Scientist: The target is a DUF2249 domain-containing protein from a Flavobacteriales bacterium: MALAFKRVDIRGLSSKLATEKLVSSLNNRKKDEPLWLIDDKEPLDCYAYLIQENYLFETFIMSSREYRVFVGWSYN

The starting binder is an antibody Fv: VH: QVQLVQSGAEVKKPGSSVKVSCKASGGSFRNYGISWVRQAPGQGLEWMGGILIILGKINYAQKFQGRVTITADESTSTAYMELSSLRSEDTAVYYCARHLLKILFLPFWGQGTLVTVSS VL: DIVMTQSPDSLAVSLGERATINCKSSQSLLDSFLDLIMLAWYQQKPGQPPKLLIYWASIRASGVPDRFSGSGSGTDFTLTISSLQAEDVAVYYCQQAITTPLTFGQGTKVEIK

The predicted pose of the binder on its target:
Amino acid sequence: MALAFKRVDIRGLSSKLATEKLVSSLNNRKKDEPLWLIDDKEPLDCYAYLIQENYLFETFIMSSREYRVFVGWSYN
Amino acid sequence: QVQLVQSGAEVKKPGSSVKVSCKASGGSFRNYGISWVRQAPGQGLEWMGGILIILGKINYAQKFQGRVTITADESTSTAYMELSSLRSEDTAVYYCARHLLKILFLPFWGQGTLVTVSS
Amino acid sequence: DIVMTQSPDSLAVSLGERATINCKSSQSLLDSFLDLIMLAWYQQKPGQPPKLLIYWASIRASGVPDRFSGSGSGTDFTLTISSLQAEDVAVYYCQQAITTPLTFGQGTKVEIK
Repeated sequence: MALAFKRVDIRGLSSKLATEKLVSSLNNRKKDEPLWLIDDKEPLDCYAYLIQENYLFETFIMSSREYRVFVGWSYN
Repeated sequence: QVQLVQSGAEVKKPGSSVKVSCKASGGSFRNYGISWVRQAPGQGLEWMGGILIILGKINYAQKFQGRVTITADESTSTAYMELSSLRSEDTAVYYCARHLLKILFLPFWGQGTLVTVSS
Repeated sequence: DIVMTQSPDSLAVSLGERATINCKSSQSLLDSFLDLIMLAWYQQKPGQPPKLLIYWASIRASGVPDRFSGSGSGTDFTLTISSLQAEDVAVYYCQQAITTPLTFGQGTKVEIK
């Protein structure tokens, strides 16, 4: 079964815009669609939001310029 | 961090059933998938099936369809695998392994449960 | 089902020398949506569960020494141990993660010679 994710690319965005795009994407994702966040740096402001809202997330560092963050569902 | 602790070894007669438990600790149980993989003595690894817990979605390898039942209990953070109509070739170590939902790499494994099927 | 074929079945390598294990899949393991190669490598020592070494074909799992590296694309993959150590004696498995049923290679036993 091919993986079905909502892919959210925030490369080149300011921290503010990256966080806004993440939040919008989380609000619009399908019920069975985990989110895959892609950035060229570690998205620390996105982490702050995810922690605040109790989301499971896990970061995979592909290279110094490629970070991929799996975002599951909130514990709430 | 994440630990998967399985139930103890079992000795079974042909034709009977076995139910192996896998208790997960550390983190959000519902956000994960649990897969079951077995290994006969001296043999390789064979995926039996798995469950995506929050989605309630269960997949079985066709070889085991009809003989295997995979369930999970969120209140105890425990997954179960039951294999019925046991034969001697079902003698193996049975592992549970945890993965992120639809990401099917297996970074965390239980210690394994030896099931021996003999007359 | 995706068939995973490893070569060789067993490999004897002198301490400190390079060990190379090949894995071939019956179908491409590229997930074009994610642009990720859904291939993992595991190490298994006697009496232990498998241990994840490499995922996405080339990314080392946490705590895995630098001497382990993975490469390849499409259907052809390689695990390399650049300088074999005594503790690397084990059976190595490749695994595809692109679709269910998950399937493993038959294993490659690595020994010191």

Where do they meet?

Colleague: Every structure and binding effect here is predicted, and none is measured. H: and L: mark the antibody's heavy and light chains, each numbered sequentially, and target residues have no prefix.

The site lies mostly on the target's strands. In CDR-H3, H:L100 rests against E58, F60 and F70, and H:I103 against F5, W36 and F70. CDR-H1 meets L56, W73 and Y75, while the light chain covers a patch including F5, W36, F60, M62 and R68.

Scientist: Is the H:L100Y variant predicted to bind less or more avidly than the start, our first reference?

Colleague: Less avidly. Leucine fits against E58, F60 and F70, whereas tyrosine yields no reliable bound structure. Its larger, hydroxyl-bearing ring may be hard to accommodate. The leucine stays.

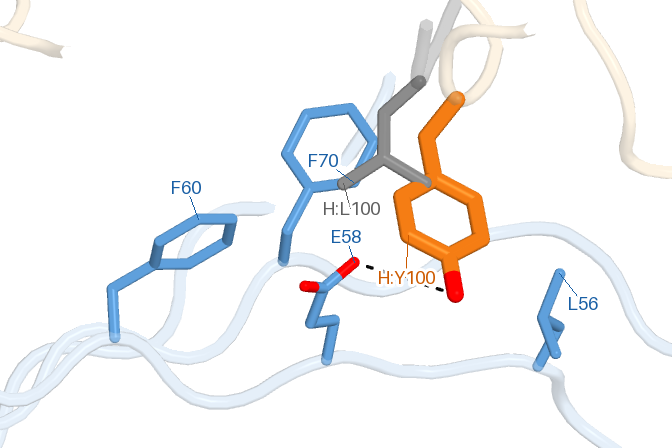
H:L100Y is shown with the old side chain gray, the new one orange, and target residues L56, E58, F60 and F70 blue. In every panel, a dashed line is a polar contact in that particular model; only those that persist from model to model count as bonds in the text.

Scientist: With H:S28M in CDR-H1, is the binder expected to become less sticky?

Colleague: No, about equally sticky. Serine touches only Y75. Methionine also reaches L56, and H:R30 now meets Y75, but these additions bring no clear benefit, so the reference is unchanged.

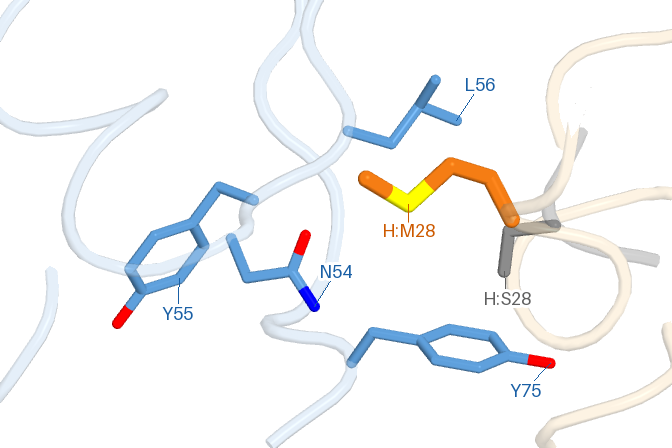
H:S28M is shown beside target N54, Y55, L56 and Y75.

Scientist: Is a variant combining H:S28M, H:L52F and H:L101I predicted to bind worse?

Colleague: No, far better, and it becomes the reference. H:M28 spreads across N54, Y55, L56 and Y75, and the backbones of H:M28, H:F29 and H:R30 hydrogen-bond to Y75. H:N31 also settles against W73. In CDR-H2, H:F52 reaches target L3, where leucine had no stable contact, and H:I101 keeps its predecessor's contact with W73. Broader nonpolar coverage plausibly helps. H:S28M alone is neutral, so the gain seems to need at least one of the other mutations, though neither is isolated.

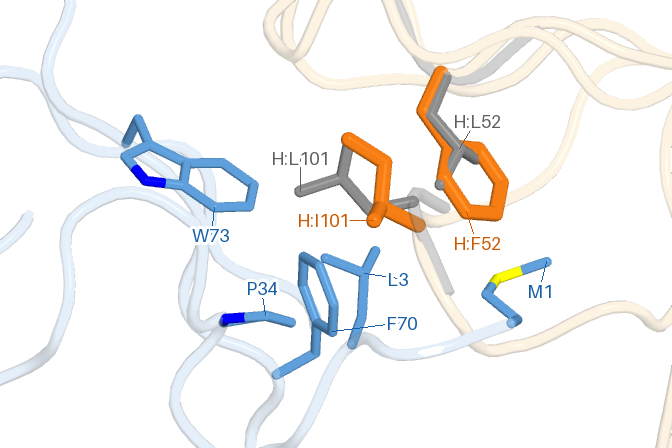
H:L101I and H:L52F are shown with target M1, L3, P34, F70 and W73.

Scientist: Does H:N31I improve predicted binding?

Colleague: No, it makes it far worse. This CDR-H1 asparagine lies against L56 and W73 and hydrogen-bonds to the W73 backbone. With isoleucine, no dependable complex emerges. A hydrocarbon side chain cannot make that bond, which may explain the loss.

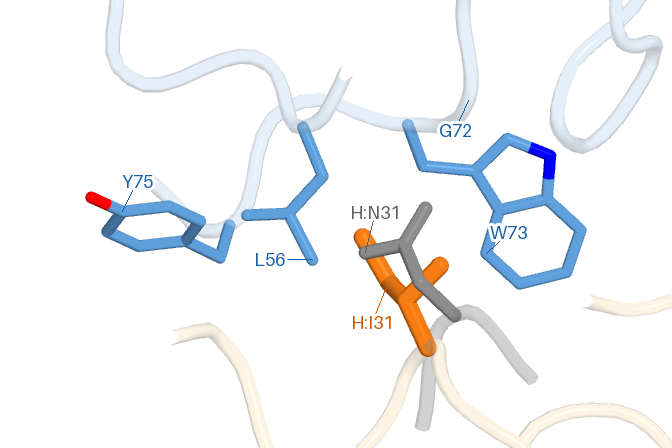
H:N31I is shown with target L56, G72, W73 and Y75.

Scientist: Is computed binding lower or higher after H:L55W, H:L100V and L:L34M?

Colleague: Much lower. In the reference, H:L55 touches target L3 and D32, and H:L100 meets E58, F60 and F70. L:L34 lies on F5 and W36, its backbone hydrogen-bonded to R68. The variant cannot be placed with confidence. All three replacements are hydrophobic, so shape may be the trouble, but none can be blamed individually.

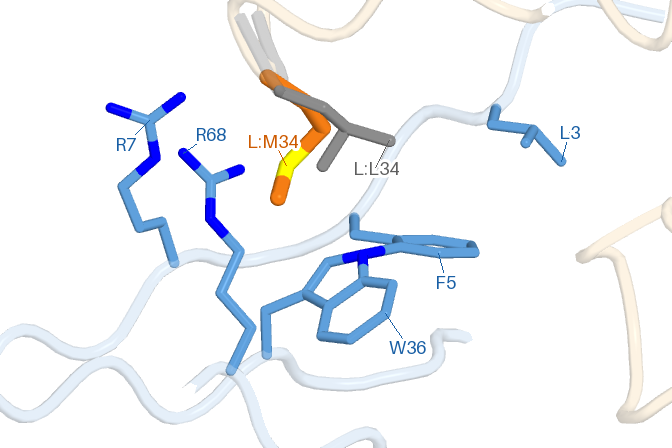
L:L34M is shown with target L3, F5, R7, W36 and R68.

Scientist: Following H:K102G in CDR-H3, how does the binder compare with the reference?

Colleague: It is predicted to bind better and becomes the reference. Lysine lies against target L3 and F5 and hydrogen-bonds to the L3 backbone, while glycine only grazes them. Elsewhere, H:K57 gains a salt bridge with D32 and L:T100 a hydrogen bond to the M1 backbone, though the CDR-H1 backbone bonds to Y75 disappear. Removing the long side chain may let neighbouring loops settle more favorably.

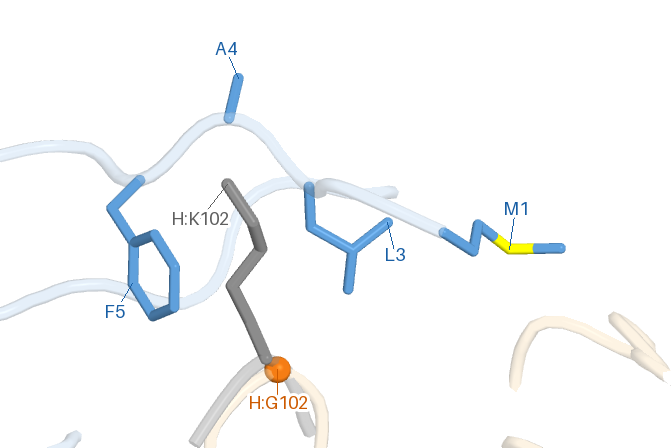
H:K102G is shown with target M1, L3, A4 and F5.

Scientist: Should the L:L36F variant bind less or more avidly?

Colleague: Far less avidly, by prediction. This CDR-L1 leucine touches R68 in the reference, and phenylalanine adds W36 and I38. Across the interface, however, H:M28 loses L56 and H:R30 loses Y75. The ring may gain its local contacts at the expense of the overall fit.

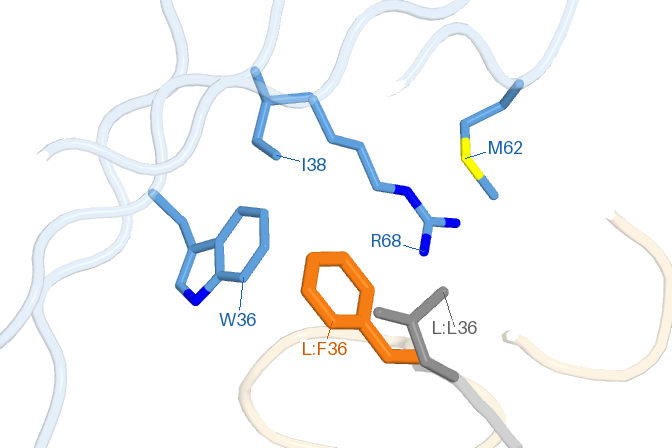
L:L36F is shown with target W36, I38, M62 and R68.

Scientist: With H:Y32K in CDR-H1, does the modelled binder become less sticky?

Colleague: Yes, much less sticky. Tyrosine leans on target L56, and the lysine variant has no trustworthy binding arrangement. A flexible, charged side chain is probably a poor substitute for a ring against that nonpolar residue.

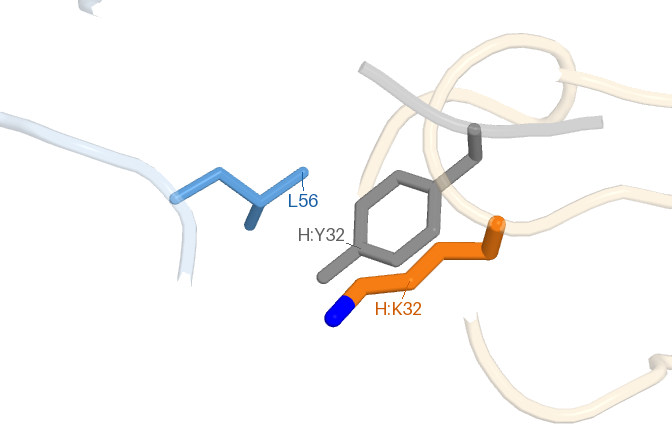
H:Y32K is shown beside target L56.

Scientist: Is the variant with H:N31Y, H:F52L and H:G102S expected to bind worse?

Colleague: Yes, far worse. In the reference, H:N31 bonds to the W73 backbone, H:F52 covers target M1 and L3, and H:G102 brushes L3 and F5. The new contacts are unknown because the variant's placement is uncertain. Losing the asparagine is a plausible cause given H:N31I, but either other mutation could contribute.

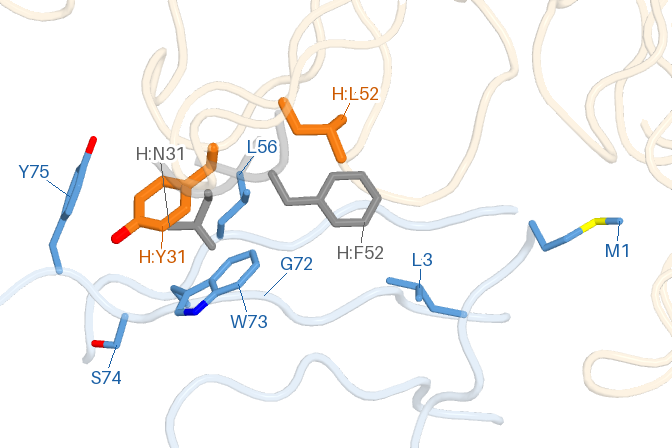
H:N31Y and H:F52L are shown with target residues including M1, L3, L56, W73 and Y75.

Scientist: Does combining H:M28T, H:L100F and L:F33L improve predicted binding?

Colleague: No, it makes it much worse. H:T28 gives up methionine's contacts with Y55, L56 and Y75. H:F100 keeps E58 and F60 but loses F70, and L:L33 keeps F5 but loses R7. The antibody shifts, bringing H:I54 onto Y75 and H:I101 onto E58 with a backbone hydrogen bond, while H:N31 leaves W73 and H:Y32 leaves L56. The new contacts apparently fail to compensate, and the shift cannot be assigned to one mutation.

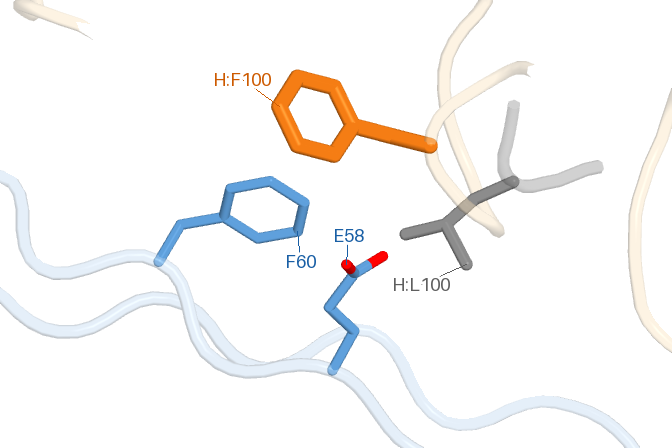
H:L100F is shown with target E58 and F60, the old binder overlaid on the new pose.

Scientist: Is modelled binding lower or higher after H:F29G, H:N59R and L:L34P?

Colleague: Far lower. Beforehand, H:F29 skims Y75, H:N59 touches M1, and L:L34 rests on F5 and W36 with a backbone bond to R68. Afterwards there is no convincing complex. Glycine could loosen CDR-H1, arginine could crowd M1, and proline could distort CDR-L1, but these possibilities cannot be separated.

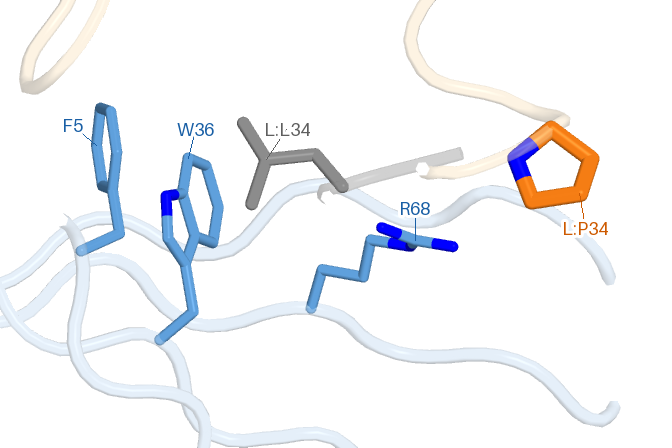
L:L34P is shown with target F5, W36 and R68, the variant overlaid on the earlier design's pose.

Scientist: Following H:G102Q, L:F33Y and L:I59L, how does the binder compare with the reference?

Colleague: It is predicted to bind far worse. Glutamine presses against target L3 and P34, where glycine makes little contact. L:Y33 retains F5 and R7 and adds a hydrogen bond to the R7 backbone, while L:L59 retains M62 and adds F60. These added contacts do not explain the decline.

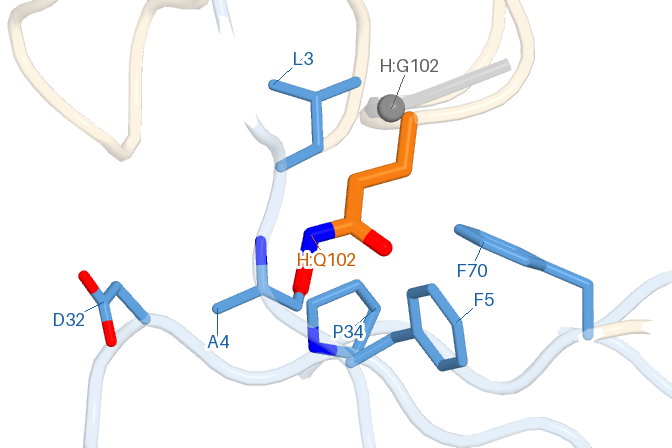
H:G102Q is shown with target L3, A4, F5, D32, P34 and F70.

Scientist: Is the L:A61K variant expected to bind less or more avidly?

Colleague: More avidly, and it becomes the reference. Neither alanine nor lysine at this CDR-L2 position touches the target consistently, and H:N31 loses its packing against W73 while keeping the hydrogen bond. The contacts offer no explanation, though an indirect effect of charge or loop shape is possible.

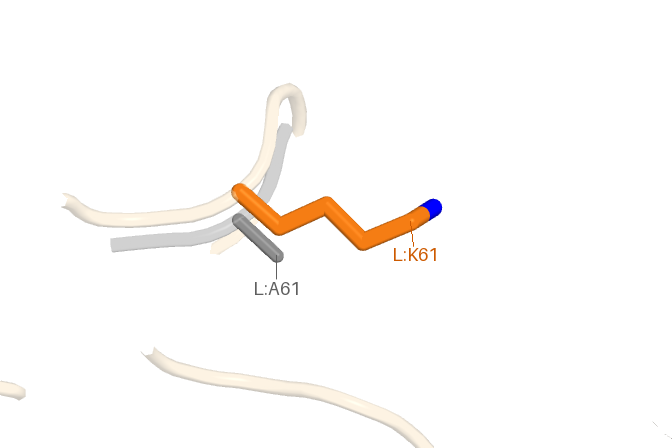
L:A61K is shown with no target residue near enough to draw.

Scientist: With H:Y32R, is the binder predicted to become less sticky?

Colleague: Yes, far less sticky. Arginine trades tyrosine's contact with L56 for a salt bridge with E58, and H:F52 loses target L3. Together with H:Y32K, this suggests that covering L56 matters more here than supplying a positive charge, even one that finds a partner.

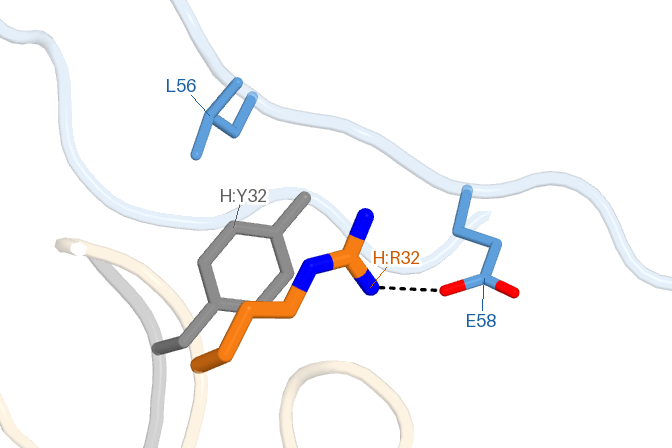
H:Y32R is shown with target L56 and E58.

Scientist: Is the H:L55F variant going to bind worse?

Colleague: Yes, much worse in the prediction. This CDR-H2 leucine touches D32 and W73, whereas phenylalanine keeps only D32. The salt bridge from H:K57 to D32 also disappears, as does the contact of H:M28 with L56. The rigid ring may disturb how the loop sits.

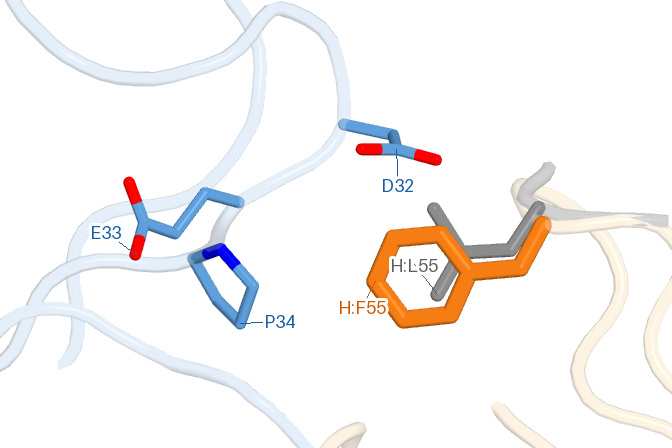
H:L55F is shown with target D32, E33 and P34, the old binder overlaid on the new pose.

Scientist: Which design is best overall?

Colleague: The one carrying H:S28M, H:L52F, H:L101I, H:K102G and L:A61K. It is predicted to bind far better than the start, with a confidently modelled interface. Its sequence is: VH: QVQLVQSGAEVKKPGSSVKVSCKASGGMFRNYGISWVRQAPGQGLEWMGGIFIILGKINYAQKFQGRVTITADESTSTAYMELSSLRSEDTAVYYCARHLIGILFLPFWGQGTLVTVSS VL: DIVMTQSPDSLAVSLGERATINCKSSQSLLDSFLDLIMLAWYQQKPGQPPKLLIYWASIRKSGVPDRFSGSGSGTDFTLTISSLQAEDVAVYYCQQAITTPLTFGQGTKVEIK

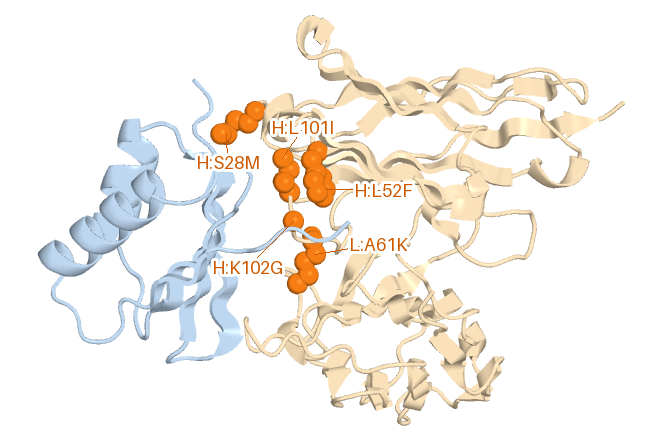
The final complex shows the target pale blue, the binder pale orange, and side chains differing from the start as orange spheres.

Scientist: What does this target want from a binder?

Colleague: The predictions favor closely fitting hydrophobic side chains over its aromatic surface. Aliphatic H:L100, H:I103, L:L34 and L:L36, with aromatic L:Y55 and L:W56, cover F5, W36, F60 and F70, although H:I103 and those two aromatics are never varied. Around L56 and W73, the favored residues are H:N31, whose amide bonds to the target backbone, the ring of H:Y32, and leucine at H:L55, near the salt bridge from H:K57 to D32. H:M28, H:F52 and H:I101 are favored as a set, as are glycine over lysine at H:102 and, for unclear reasons, lysine at L:61.

The predictions disfavor aromatic replacements for H:L55, H:L100 and L:L36, a hydrophobic replacement for H:N31, and positive charge in place of H:Y32. They also caution against pursuing an extra contact or salt bridge that costs packing elsewhere.